# A nanobody on the helices of a WXG100 protein

The binder covers a helical surface where hydrophobic side chains lie among charged and polar ones. That surface belongs to a WXG100 family type VII secretion target from Lachnospiraceae, and the binder is a nanobody with three variable loops, CDR1 to CDR3.

Target sequence: MMMDVHLKVTPEELKVKAEQVNGHLSALRQRFQSMEQSVNRSASYWQGEAGDMHRRDYQERKEGIGEIFRRLSEQVSDLQAIAANYQESERQVSEFLGDLPSDVIL

Starting nanobody: QVQLVESGGGSVQAGGSLRLSCAASGSTDDIEATGWFRQAPGKEREGVAALDRFFDYAYYANSVKGRFTVSLDNAKNTVYLQMNSLKPEDTALYYCAATSKYNIGLLNPKKFDYWGQGTQVTVSA

Backbone model:
């Protein structure tokens, strides 16, 4: 029985989408780095239990955000691998058939 | 400027272990990520493992997951690659790389600015 697997996007579109997600996550990471600098600076003017709790709460949130980034990075890598596999399969079929337009690659 | 020096390569039989080291010097405070890459003769350079210096998360190529571990010693500015259960297919020249700009695709060599000279790993059957 043939598996009916149809992609709504091309391998090239998958690569573009993966790079877009990569760019957005990179920008978000930089914003967290700036936030951390502000949180760390607060130690010089906000001392005591409330200030210590604020900084500890930030560190706990950072751990959670980092796990999300790790999972998303793995998903982006998986999408890129899927796109590469489809491109290779398409190339192999094109070489086998011999009559697929080579100018489509342009 | 960042300088990277790899060490720890060598020859080992299949099933064996090696530990690679990558000592960083220079402007190391600017490093956002460090990665390990490898290149076998006649093949393209490929990502093996990477470490996010901000979140301390490691990323691995599927071919090495469960066998390789990347870690950082901040006091020595040294990143390690512990390679266990080595296979002949792991034979390659291994490079350490670093970047001052964060990107999710840390197994992509094009994302890295600084490179070491490489250390050879040879795994015999």
């Amino acid at each position: 029985m043939m598996m009916d697997v149809h992609l709504k996007v091309t391998p090239e579109e998958l690569k573009v989408k993966a790079e877009q997600v990569n760019g957005h996550l990179s920008a978000l990471r930089q914003r967290f780095q700036s936030m951390e600098q502000s949180v760390n600076r607060s130690a010089s003017y906000w001392q005591g239990e409330a200030g210590d709790m604020h900084r500890r709460d930030y560190q706990e949130r950072k751990e959670g955000i980092g796990e999300i980034f790790r999972r998303l990075s793995e998903q982006v890598s998986d999408l890129q691998a899927i796109a590469a596999n489809y491109q290779e399969s398409e190339r192999q079929v094109s070489e086998f058939l011999g009559d697929l337009p080579s100018d489509v690659i342009l | 400027q960042v300088q990277l020096v790899e060490s720890g390569g060598g020859s080992v039989q299949a099933g064996g272990s090696l530990r690679l080291s990558c000592a960083a010097s220079g402007s190391t405070d600017d490093i956002e990520a460090t990665g390990w890459f490898r290149q076998a003769p006649g093949k393209e350079r490929e990502g093996v493992a990477a470490l996010d210096r901000f979140f301390d998360y490691a990323y691995y190529a599927n071919s090495v997951k469960g066998r390789f571990t990347v870690s950082l010693d901040n006091a020595k500015n040294t990143v390690y690659l512990q390679m266990n259960s080595l296979k002949p297919e792991d034979t390659a020249l291994y490079y350490c790389a670093a970047t001052s700009k964060y990107n999710i695709g840390l197994l992509n060599p094009k994302k890295f600015d600084y490179w070491g000279q490489g250390t050879q790993v040879t795994v015999s059957a």

Numbering runs sequentially along each chain, without an antibody scheme. All structures and effects here come from computer prediction, and none is confirmed by experiment. Every edit is to the nanobody, and each round is compared with the best design so far.

## CDR2 and the surface around target R29

What follows from F to Y at position 54, Y to F at 102 and N to G at 103? Predicted affinity decreases. Originally, F54 in CDR2 lies against target R29, F32, Q33, E36 and K62, while in CDR3, Y102 meets target S26 and R29 and N103 grazes N22 and S26. The variant's placement is uncertain, so contacts cannot explain the loss.

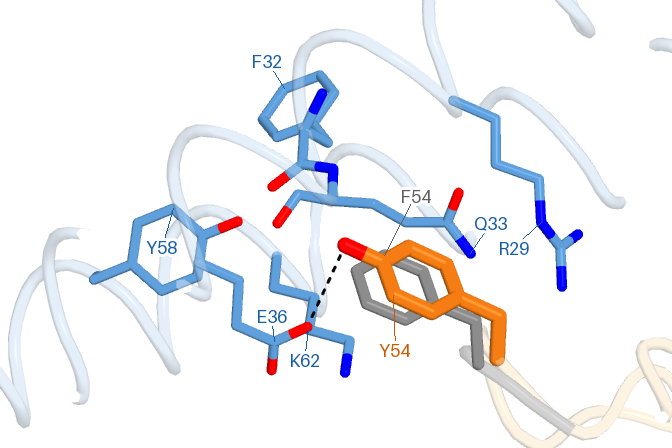
F to Y at 54 near target R29, F32 and E36, with the old side chain gray, the new one orange and target residues blue. In every panel, a dashed line is a polar contact in that particular model; the text follows the consensus of the predictions, so the two can differ.

What about F to Y at 54 with Y to E at 57, both in CDR2? Predicted affinity holds steady, and neither edit is kept. The hydroxyl-bearing Y54 adds hydrogen bonds to target F32, E36 and Y58. E57 trades ring contact with target G66, E67 and R70 for a smaller footprint and a salt bridge to R70. New polar bonds may only repay the cost of shedding water.

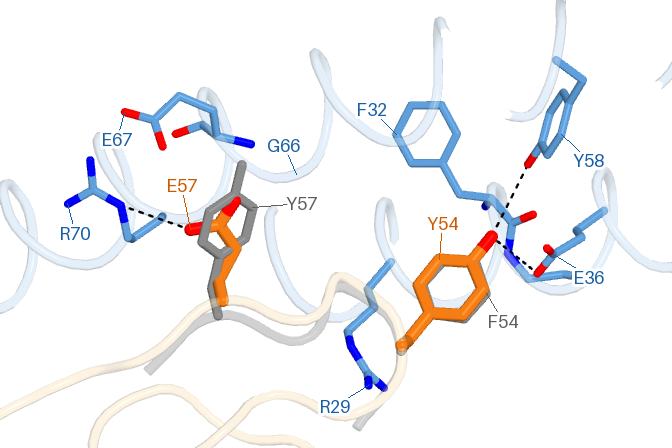
F to Y at 54 and Y to E at 57, near target E36, Y58 and R70.

How does CDR2 take D to F at 52 and Y to I at 57? The modelled interaction gets weaker, with no reliable arrangement to inspect. Phenylalanine cannot reproduce the salt bridge from D52 to target R29, and isoleucine cannot make Y57's side-chain hydrogen bonds to the target backbone. Either could matter.

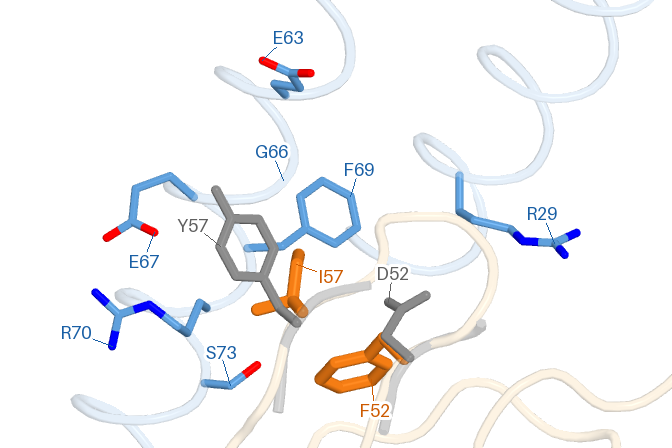
D to F at 52 and Y to I at 57, near target R29, E67 and R70.

What do F to V at 54 and Y to F at 59 do? They bring a predicted loss and an uncertain pose. Valine offers much less surface than the F54 ring, while Y59, the CDR2 residue against target R70 and S73, loses only a hydroxyl. Shrinking 54 seems the likelier cause.

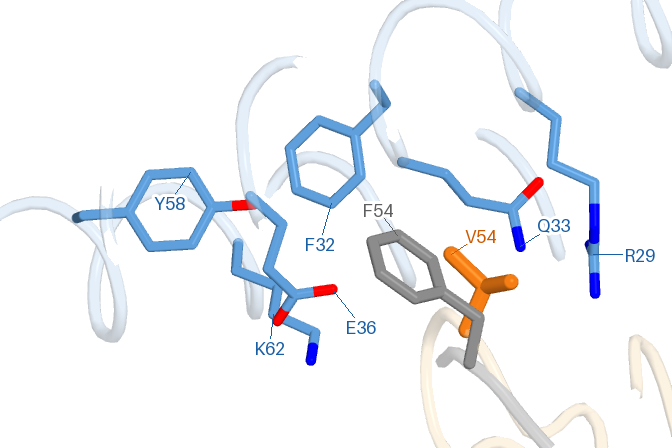
F to V at 54, near target R29, F32 and E36.

And F to H at 54 with F to I at 55? Predicted affinity decreases sharply. F55 in CDR2 had rested against target R29, K62, I65, G66 and F69. Replacing both phenylalanines plausibly removes too much hydrophobic contact, though the variant cannot be placed reliably. The starting nanobody remains the best design so far.

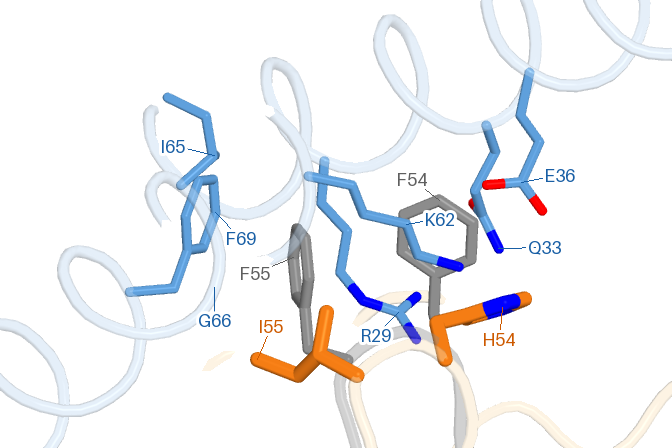
F to H at 54 and F to I at 55, overlaid on the earlier pose near target R29, I65 and F69.

## CDR3 beside target S26

What comes of Y to F at 57, Y to D at 102 and I to V at 104? The variant scores above the start, and all three edits carry forward. F57 gives up its hydrogen bonds and lies against target F69 and R70. D102 hydrogen-bonds to target S26 and Q30. In CDR3, V104 keeps isoleucine's contact with target N22 and L25 but exchanges S73 and V76 for F69. This round alone cannot apportion the credit.

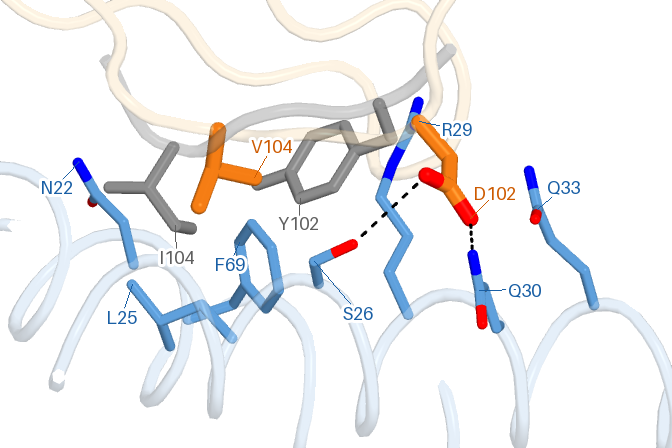
Y to D at 102 and I to V at 104, near target L25, S26 and Q30.

What happens with K to M at 101 and D to E at 102, both in CDR3? Predicted affinity is essentially unchanged, and the edits are dropped. Neither residue at 101 steadily touches the target. The longer E102 leans on target S26 without aspartate's hydrogen bonds, suggesting that those bonds are dispensable.

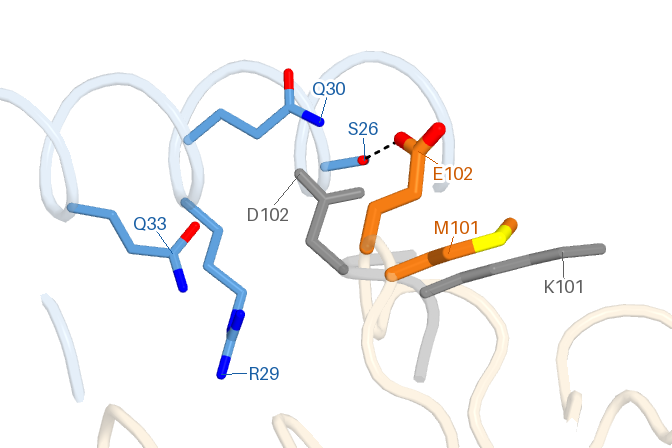
K to M at 101 and D to E at 102, near target S26 and Q30.

## The loops facing target I65 and F69

How do F to M at 55 and V to S at 104 fare? They are expected to reduce affinity greatly, and the pose is doubtful. Both original residues touch target F69. A flexible methionine and a small polar serine probably cover this hydrophobic area poorly.

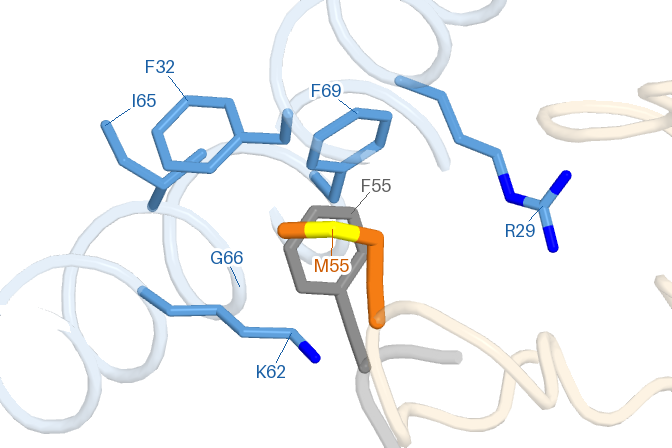
F to M at 55, near target I65, G66 and F69.

What about F to T at 54 and F to P at 57? The predicted loss is large, with no dependable pose. The rings that met target F32 and F69 are gone, and proline may also distort CDR2.

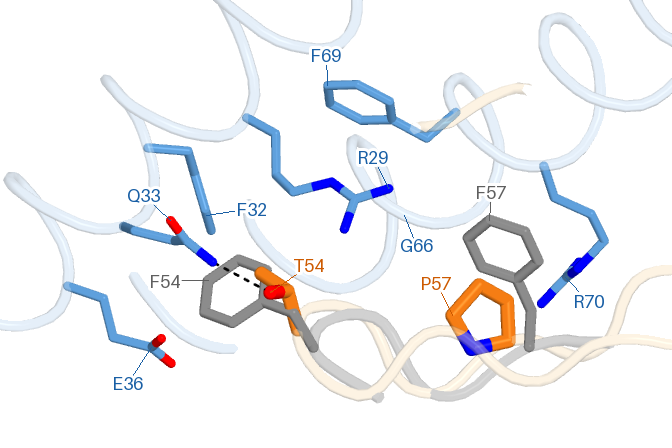
F to T at 54 and F to P at 57, near target F32, F69 and R70.

Where do F to Y at 57 and V to I at 104 lead? The variant scores level with the best design so far and is not kept. Y57 returns to target G66, E67 and R70, while I104 now meets target R29. Only D102 separates this variant from the start, which points to it as the source of the earlier predicted gain.

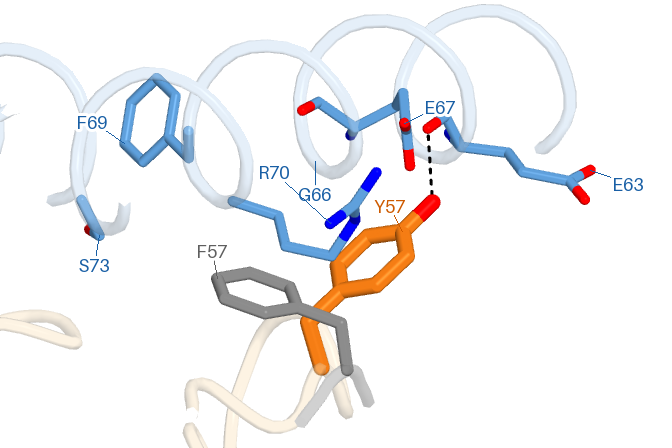
F to Y at 57, near target G66, E67 and R70.

What results from D to Q at 52 and F to V at 55? The modelled interaction gets much weaker. Glutamine lacks the charge that pairs with target R29, and valine is probably too short to span target I65 and F69. Without a trustworthy pose, both explanations are tentative.

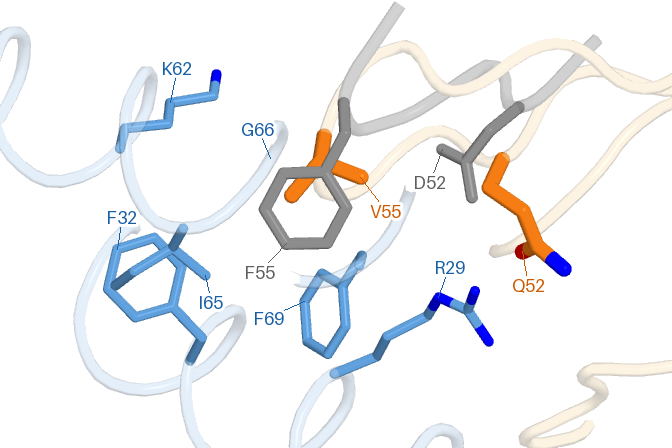
D to Q at 52 and F to V at 55, near target R29, I65 and F69.

And F to S at 55 with G to H at 105? Predicted affinity decreases steeply, and the placement is again unclear. Serine removes the ring beside target I65 and F69, while histidine adds bulk where CDR3's glycine hardly reached the target. Their effects cannot be separated.

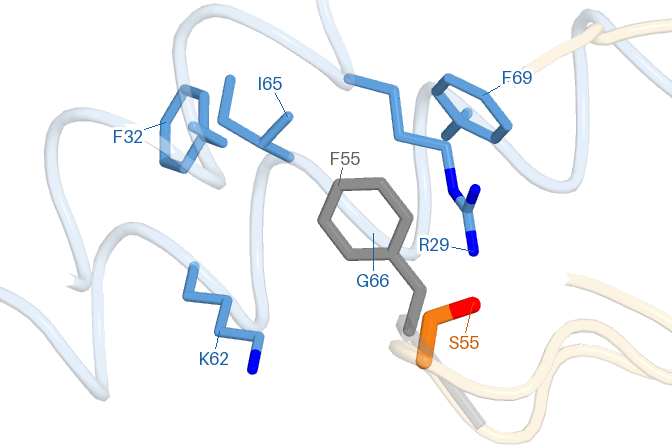
F to S at 55, overlaid on the earlier pose near target I65 and F69.

## CDR1 and the center of the site

What do A to Q at 33 and D to F at 102 bring? A predicted gain, and both carry forward. Position 33 in CDR1 makes no steady target contact before or after. F102 replaces hydrogen bonds with ring contact against target L25, S26, R29 and F69, and V104 now reaches target V76. Hydrophobic burial is a plausible reason, although an indirect effect from 33 remains possible. F102 also appeared in the first round's predicted loss, so context seems to matter.

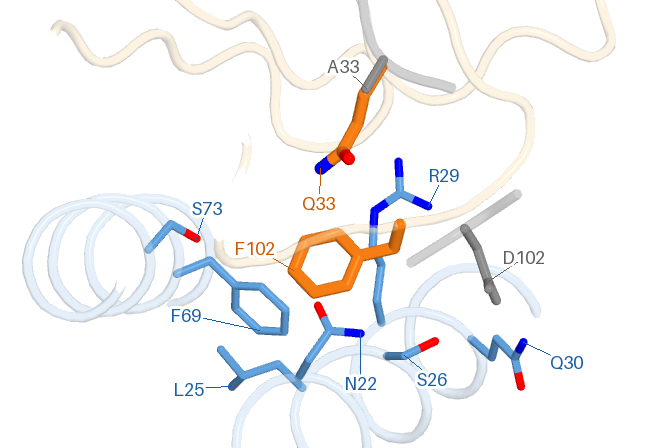
A to Q at 33 and D to F at 102, near target L25, R29 and F69.

How about E to R at 32 and V to T at 104? The variant scores far below the best design so far. In CDR1, E32 had a salt bridge to target R29 and a hydrogen bond to target Q33; arginine only brushes the latter. T104 hydrogen-bonds to target R29 but abandons L25 and V76. Charge repulsion and lost hydrophobic contact may both contribute.

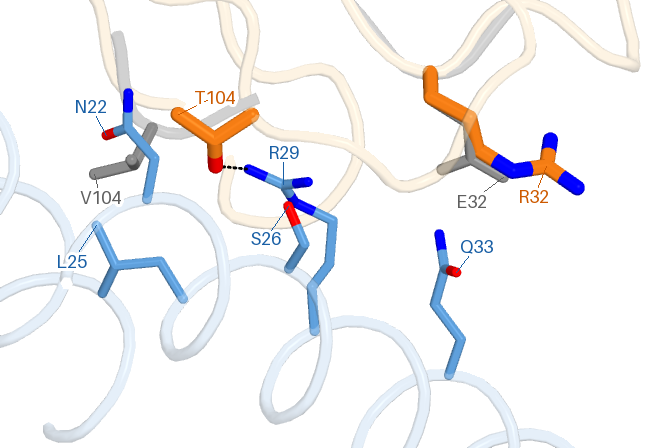
E to R at 32 and V to T at 104 near target L25 and R29, with the old binder overlaid on the new pose.

What is the effect of F to Y at 55 and F to S at 57? Predicted affinity decreases substantially. Y55 keeps target I65, G66 and F69 but loses R29, F32 and K62, and S57 scarcely reaches target F69 and R70. The hydroxyl at 55 may fit badly, or serine may leave too much uncovered.

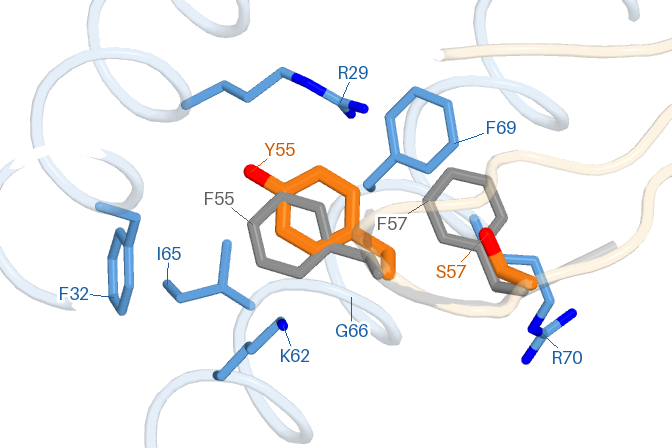
F to Y at 55 and F to S at 57, near target I65, F69 and R70.

## The flanks of the site

What follows from N to S at 103 and G to F at 105? They are expected to enhance affinity, and both are kept. Position 103 only skims target N22 either way. Where glycine grazed target S77 and Q80, F105 spreads across A18, E19, N22, V76 and Q80. Nanobody Y59 also gains a hydrogen bond to target D78. The added ring surface is the likeliest contributor, though it is not tested alone.

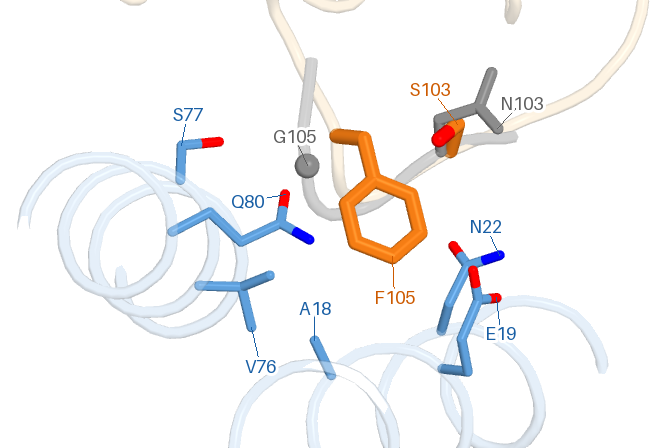
N to S at 103 and G to F at 105, near target A18, V76 and Q80.

What about D to E at 52 and F to I at 54? The modelled interaction gets far weaker. E52 preserves the salt bridge to target R29, but I54 loses target F32 and E36, and nanobody E32 loses its hydrogen bond to target Q33. The missing ring is the more evident suspect.

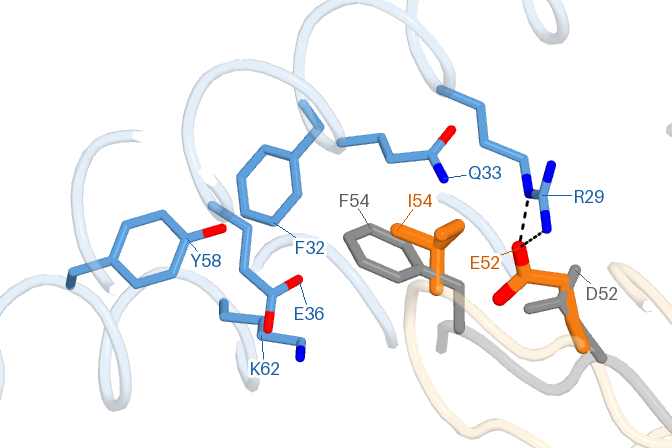
D to E at 52 and F to I at 54, near target R29, F32 and E36.

## What this target wants

The overall best design carries Q33, F57, F102, S103, V104 and F105. It scores far above the start, with a confidently modelled interface.

Final nanobody: QVQLVESGGGSVQAGGSLRLSCAASGSTDDIEQTGWFRQAPGKEREGVAALDRFFDFAYYANSVKGRFTVSLDNAKNTVYLQMNSLKPEDTALYYCAATSKFSVFLLNPKKFDYWGQGTQVTVSA

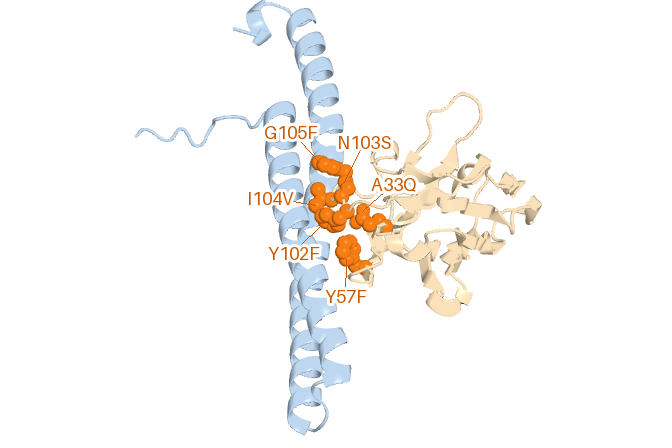
The final complex, with the target pale blue, the nanobody pale orange and side chains that differ from the start as orange spheres.

The predictions favor acidic nanobody residues, E32 and D52, paired with target R29. They favor an aromatic ring at 54 against target F32 and phenylalanine at 55 against target I65 and F69. Position 57 appears more tolerant, accepting phenylalanine, tyrosine or, in one pairing, glutamate near target R70. In CDR3, they favor phenylalanine at 102 over target L25 and F69, valine or isoleucine at 104, and phenylalanine at 105 toward target A18 and V76.

Most edits are tested only in combination, so the cautions are inferences. The predictions argue against removing the negative charge at 32 or 52, shrinking 54, replacing F55, putting proline or serine at 57, and making 104 polar.